The target was a helix-turn-helix domain protein.

Target sequence: MAKDKDVKEIVGKRLKSLRQGKGLSLSSLAKKAGISKATLSILEEGKGNPTISTLWALADALEVPFGKLIDALDEDQSSTVGEKGISVRLIEHTEGPPPIDAYHMVFEPQSSREAEPHPLGVIEKITVLKGYMLVGPAEAPKKIRAGETYTFKADCPHVYIALSEPTSAVLVLIYPSEESHG

Starting minibinder sequence: MLVLEVRYAVDEDGEFKGPGDRIQDIIKDLTEEQLERIAEVLERVLKRSPEVKEVEVRIYEEN

Computed backbone of the complex, before any changes:
Amino acid sequence: MAKDKDVKEIVGKRLKSLRQGKGLSLSSLAKKAGISKATLSILEEGKGNPTISTLWALADALEVPFGKLIDALDEDQSSTVGEKGISVRLIEHTEGPPPIDAYHMVFEPQSSREAEPHPLGVIEKITVLKGYMLVGPAEAPKKIRAGETYTFKADCPHVYIALSEPTSAVLVLIYPSEESHG
Amino acid sequence: MLVLEVRYAVDEDGEFKGPGDRIQDIIKDLTEEQLERIAEVLERVLKRSPEVKEVEVRIYEEN
């Protein structure tokens, strides 16, 4: 029953709270995240329909793990964010040290995502459960199939490219324990 | 040096495939406590995946 209150309202409130806690204006955060001030305002009101890339860019600009932005979501109802044939669901967020996020990702065949660098020092471990994909730093991605895992430095541009089969993977992000911008 | 190694087996034949990778090859300054926390998360998350048949997580010393 809950409510008609939807995930967007929770994320919007958390976004606003984190922004204000960092002392950032709407304009300043929007600029850091590469979106318009109007778009950010709509998102903070719980009214937009943000992409995975937008939410991750905002988390990175706020210098918090992406899971911390969406962790307020219902554990029974997975916090699934989807775009262009890719869905991402938070499995677990831990505070650390080191802070760790775990996500389940599902890719339709031939779907792809280009990701901007995560904050300095973030390490990503991807474990392919079904199918196969090309993943890793954009300059040298690696083909990984079901049963394989790959760990890479994700503070660089990187890609996720599902090939000819439906693909699922567990994605674990390990954040640096100490602040790199203290 | 402490090493965290993770291996897992998925679905069809249930066998561990290939060598596990090692996070220490990427992150050099982890404490034993941090390695244990990472190991706990990896094991928990992978064991909860219905596609995963077995998970093996080991922490051991290597010189």

All structures and binding effects described here were inferred by computation, and none was measured.

## Round 1: R37→Y and V41→N

Both mutations lay in the binder's helix, where R37 grazed target G96, P97 and I100, and V41 packed against I100. The variant ranked lower than the starting design, which remained the incumbent. It could not be placed reliably on the target. Polar asparagine may have suited the hydrophobic I100 poorly, although the two effects were not separated.

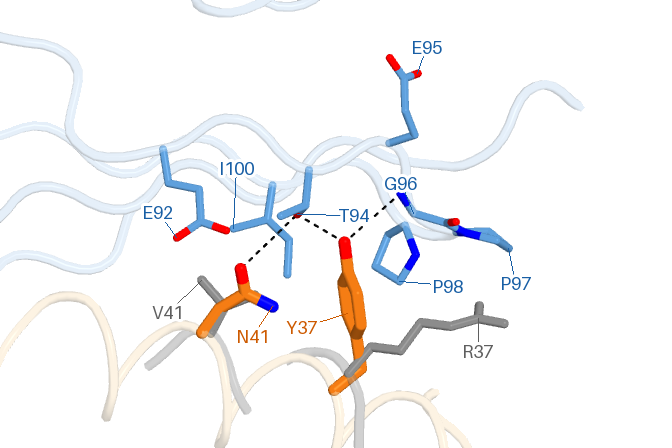
R37→Y and V41→N near target G96, P97 and I100, with old side chains in gray, new ones in orange and target residues in blue. Dashes in these pictures mark polar contacts in a single prediction; the discussion ignores those that don't recur across predictions.

## Round 2: V6→T and S49→Y

V6, in the binder's first strand, lightly touched target K125, while loop residue S49 just reached target L129 and V170. Predicted affinity increased, and both mutations were carried forward. T6 packed against K125, and Y49 hydrogen-bonded to target R89 while lying against I91, H104, L129 and V170. The ring probably covered a largely hydrophobic patch that serine had left open, though T6 may also have contributed.

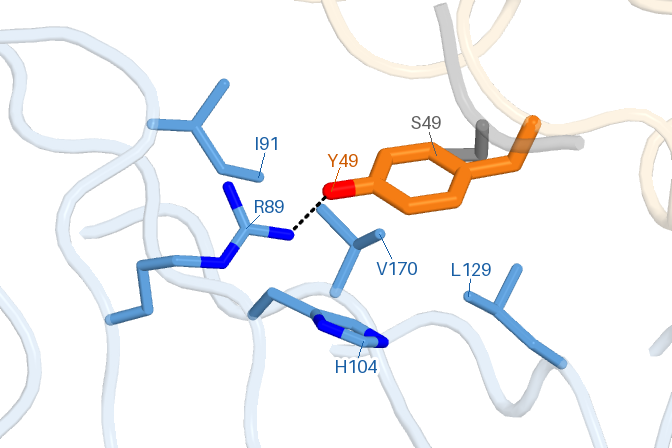
S49→Y with target R89, I91, H104, L129 and V170.

## Round 3: D21→F and V45→I

In the binder's second strand, D21 formed a salt bridge with target K125, hydrogen-bonded to the side chain and backbone of T151, and touched T149 and Y150. Binder helix residue V45 rested on target I91 and A102. The pair was predicted to be severely damaging, and no dependable binding geometry emerged. Phenylalanine could not reproduce aspartate's polar bonds, a plausible cause, but the larger isoleucine might also have crowded its site.

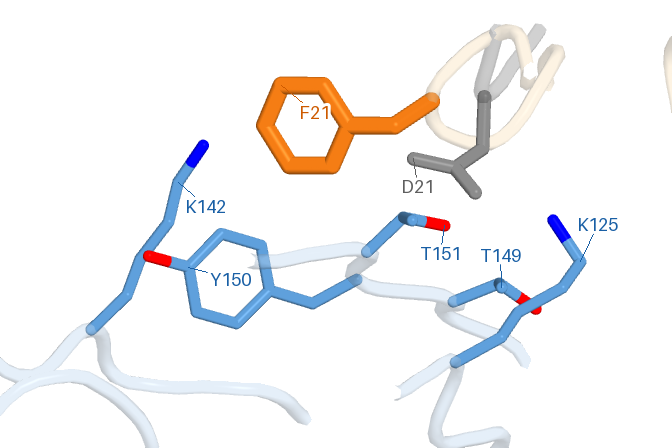
D21→F beside target K125, T149, Y150 and T151.

## Round 4: I27→A and Y49→S

Two binder loop residues were shortened: I27, which packed against target I123, and Y49, which bonded to target R89 and covered the neighboring patch. The result was a predicted loss. A27 only brushed I123, S49 scarcely reached target L129, and binder R48 lost its packing against target I91. Reduced burial of nonpolar surface at either site could have been responsible.

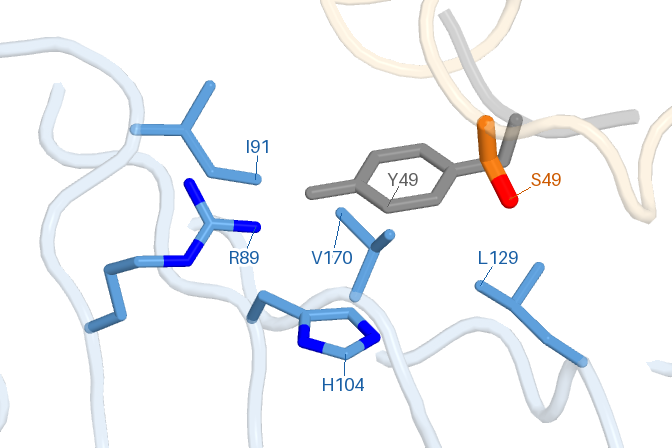
Y49→S facing target R89, I91, H104, L129 and V170.

## Round 5: D21→I and Y49→S

This round replaced binder D21, the partner of target K125 and T151, together with binder Y49, which lay against target I91, H104, L129 and V170. Predicted affinity decreased sharply. The modelled complex was too uncertain to assign contacts, but removing both a carboxylate and an aromatic ring presumably weakened two separate anchors.

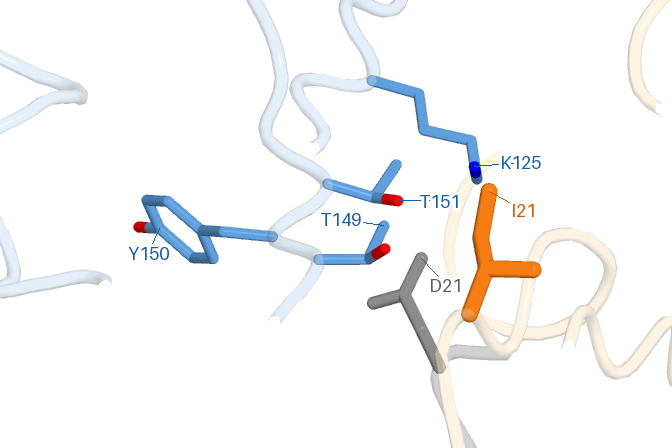
D21→I with target K125, T149, Y150 and T151.

## Round 6: E51→D and V52→F

In the loop following the binder's helix, E51 packed against target L129 and K130, whereas V52 made only marginal contact with L129. The variant ranked higher and became the incumbent. D51 held no persistent contact, but F52 reached target T127, L129 and G147, suggesting that its ring filled space that valine could not. Elsewhere, binder Y49 gained a hydrogen bond to target H104, and binder Y8 lost its packing against T127. Neither mutation was tested alone.

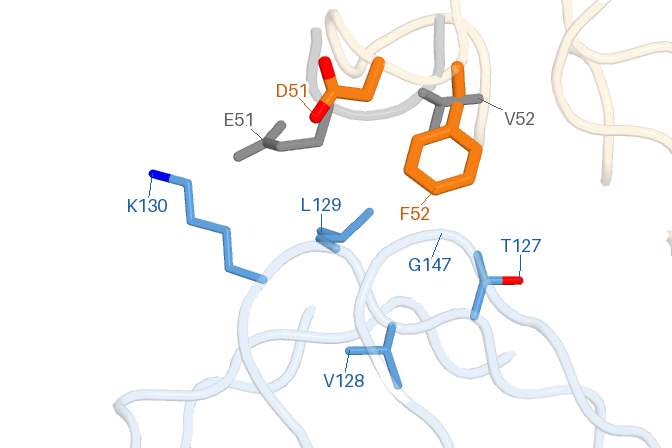
V52→F and E51→D near target T127, V128, L129, K130 and G147.

## Round 7: T6→W and F52→Y

Binder T6 now hydrogen-bonded to target K125, and binder F52 sat on target T127, L129 and G147. Enlarging both was predicted to be damaging. W6 packed against target T127 and T149 without the K125 bond, while Y52 kept L129 and bonded to the G147 backbone but left T127. The new contacts apparently did not compensate for those given up.

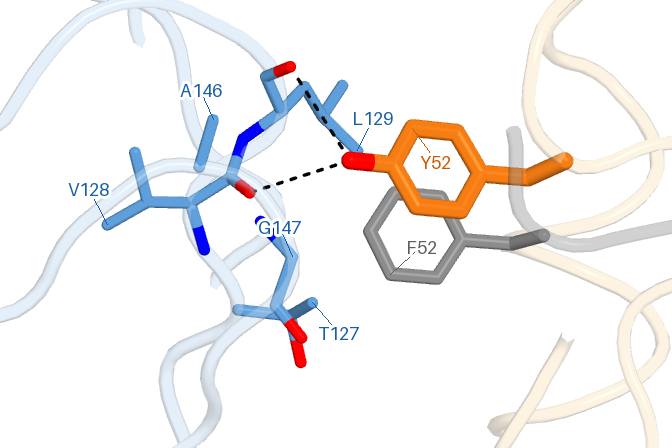
F52→Y alongside target T127, L129 and G147.

## Round 8: V45→A and F52→V

These mutations trimmed binder V45, which contacted target I91 and A102, and binder F52, which spanned target T127, L129 and G147. The variant ranked below the incumbent. A45 retained only I91, and V52 merely skimmed L129. Binder V10 and Y8 gained packing, but the smaller side chains probably left the interface less well filled.

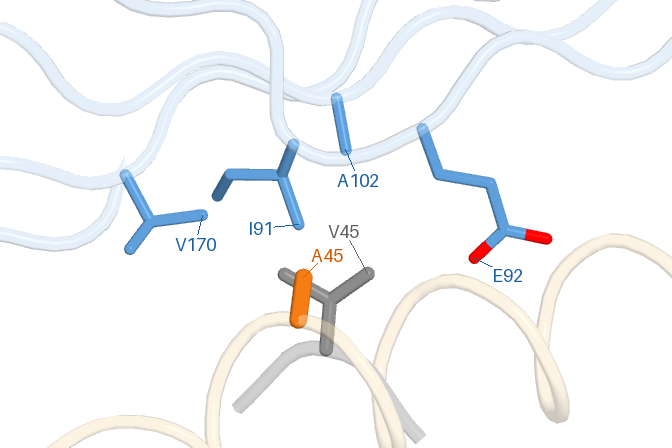
V45→A with target I91, E92, A102 and V170.

## Round 9: L42→Y and F52→I

L42, on the binder's helix, packed against target K125 and V172, and binder F52 lay over target T127, L129 and G147. A large predicted loss followed their replacement. Y42 kept K125 and hydrogen-bonded to target T127 and T149 but lost V172, while I52 touched only L129. Added hydrogen bonds seemed a poor exchange for nonpolar packing, perhaps because burying a hydroxyl requires stripping away its water.

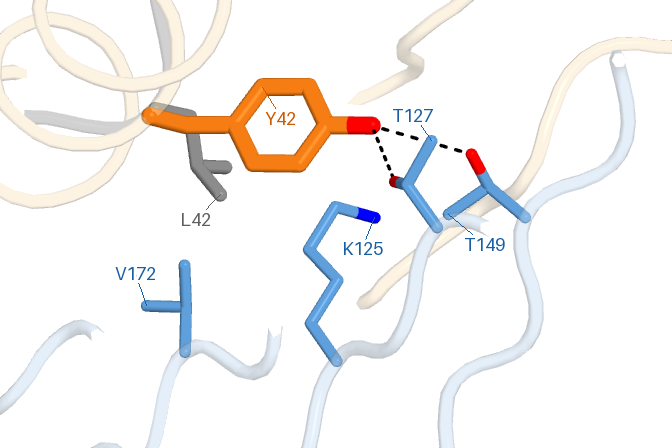
L42→Y among target K125, T127, T149 and V172.

## Round 10: Q34→M and V41→N

Along the binder's helix, Q34 leaned on target P98 and V41 on target I100. This variant ranked far lower, with no trustworthy pose. Both variants containing N41 had thus fared poorly, consistent with a preference for a nonpolar partner at I100, although a cost from M34 could not be excluded.

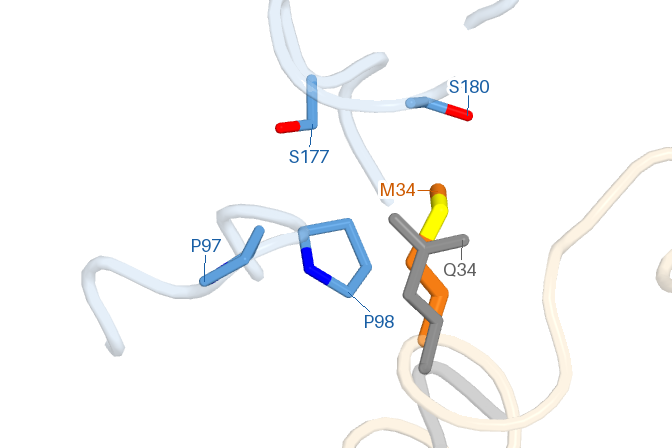
Q34→M near target P97, P98, S177 and S180, with the variant laid onto the earlier design's pose.

## Round 11: R44→M and F52→I

Binder helix residue R44 formed a salt bridge with target E92, while binder F52 covered target T127, L129 and G147. Mutating them greatly decreased predicted affinity and left the binder's position unresolved. Methionine could not pair with the charge of E92, and isoleucine had covered less surface in round 9, so both changes may have mattered.

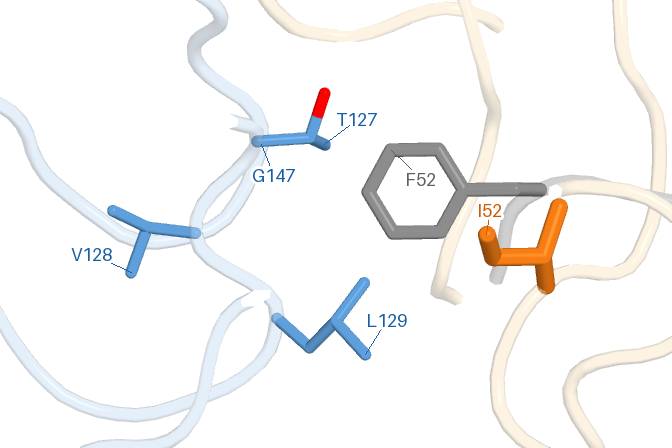
F52→I beside target T127, V128, L129 and G147.

## Round 12: Y8→V and R37→K

By this stage Y8, in the binder's first strand, only grazed target G147, while binder R37 packed against target P97 and hydrogen-bonded to its backbone. The combination was predicted to be advantageous and gave a new incumbent. V8 packed against target T127 and G147, whereas K37 made only glancing contacts. Binder T6 gained packing against target T149, and binder V10 against target A146 and G147. The compact valine may have let the strand settle closer, though its effect was not isolated.

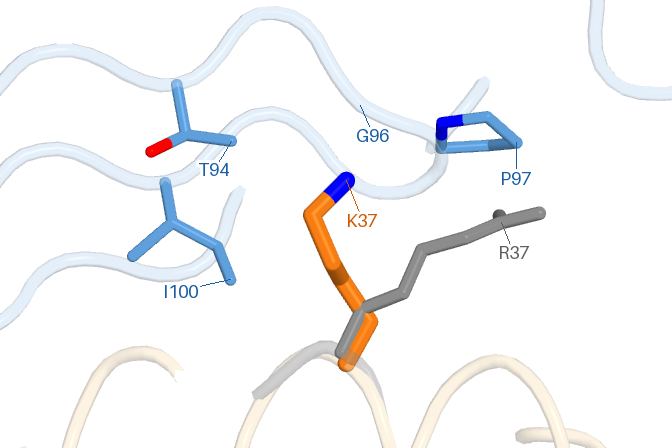
R37→K with target T94, G96, P97 and I100.

## Round 13: V8→F and D21→L

Binder V8 contacted target T127 and G147, and binder D21 still held target K125 and T151 through polar bonds. The predicted loss was large. F8 extended its packing to target E148 and T149, but L21 kept only a faint contact with T149, and binder T6 and V10 lost their recent gains. All three hydrophobic replacements of D21 had accompanied steep declines, pointing to the importance of its carboxylate, although each came with another mutation.

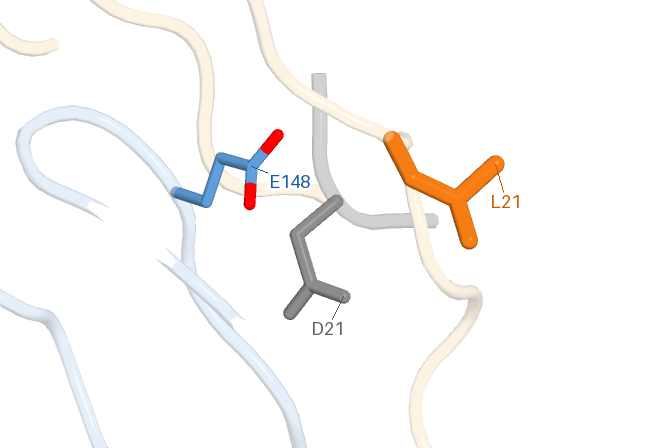
D21→L and target E148, with the old binder laid onto the new pose.

## Round 14: I38→A and Y49→R

I38, in the binder's helix, nestled against target P98, I100 and I174, while binder Y49 bonded to target R89 and covered the adjacent patch. The variant ranked far below the incumbent. A38 hardly reached I100 and I174, and R49, though still packed against target H104 and V170, brought positive charge close to R89. Binder D51 also lost a salt bridge that it had formed with target K130. Lost packing and charge repulsion were both likely contributors.

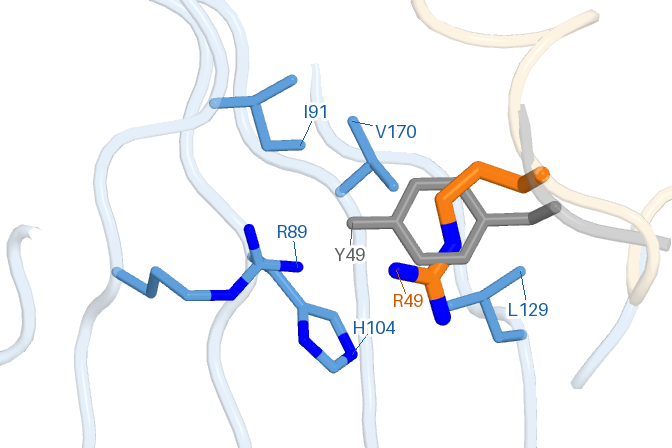
Y49→R opposite target R89, I91, H104, L129 and V170.

## Round 15: D51→E and V55→F

Binder D51 packed against target L129 and paired with K130, whereas V55, in the binder's third strand, had no lasting target contact. Predicted affinity decreased, and the incumbent was retained. E51 kept L129 without the salt bridge, and F55 made no stable contact. The longer glutamate may have aligned poorly with K130, but the contacts did not explain any contribution from F55.

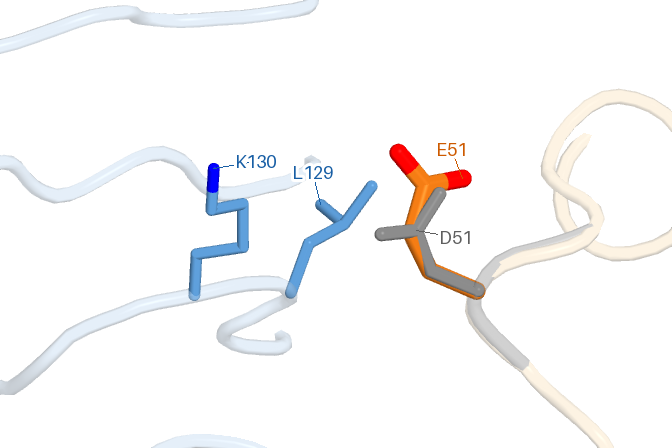
D51→E next to target L129 and K130.

## What the predictions favored

The best design came from round 12 and ranked far higher than the start, carrying V6→T, Y8→V, R37→K, S49→Y, E51→D and V52→F. Its interface was predicted with confidence.

Final minibinder sequence: MLVLETRVAVDEDGEFKGPGDRIQDIIKDLTEEQLEKIAEVLERVLKRYPDFKEVEVRIYEEN

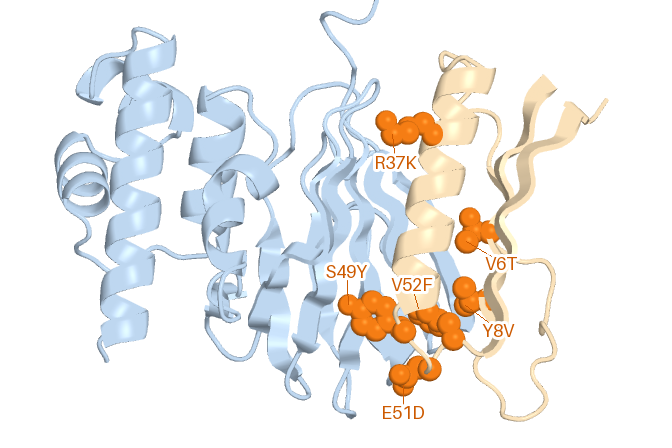
The final complex, with the target in pale blue, the binder in pale orange and side chains that differ from the start as orange spheres.

The predictions favored a nonpolar helical face laid across the target's strands. Binder I38, V41, L42, V45 and L46 supplied it, together covering target I91, I100, A102, V170, V172 and I174. Two aromatic loop residues extended this surface: tyrosine at binder position 49, which combined packing with a hydrogen bond to target R89, and phenylalanine at binder position 52, over target T127, V128 and L129. On the binder's first strand, the compact T6 and V8 accompanied the highest ranking.

Polar anchors completed the preferred interface. The best supported was binder D21, paired with target K125 and T151. Binder R44 and R48 also met target E92, and binder D51 met target K130.

Because mutations came in pairs, each positional preference remained an inference. Within that limit, the predictions argued against a hydrophobic residue at binder position 21, shrinking I38 or V45, adding polar groups at 41 or 42, removing the charge at 44, placing serine or arginine at 49, and exchanging F52 for valine, isoleucine or tyrosine.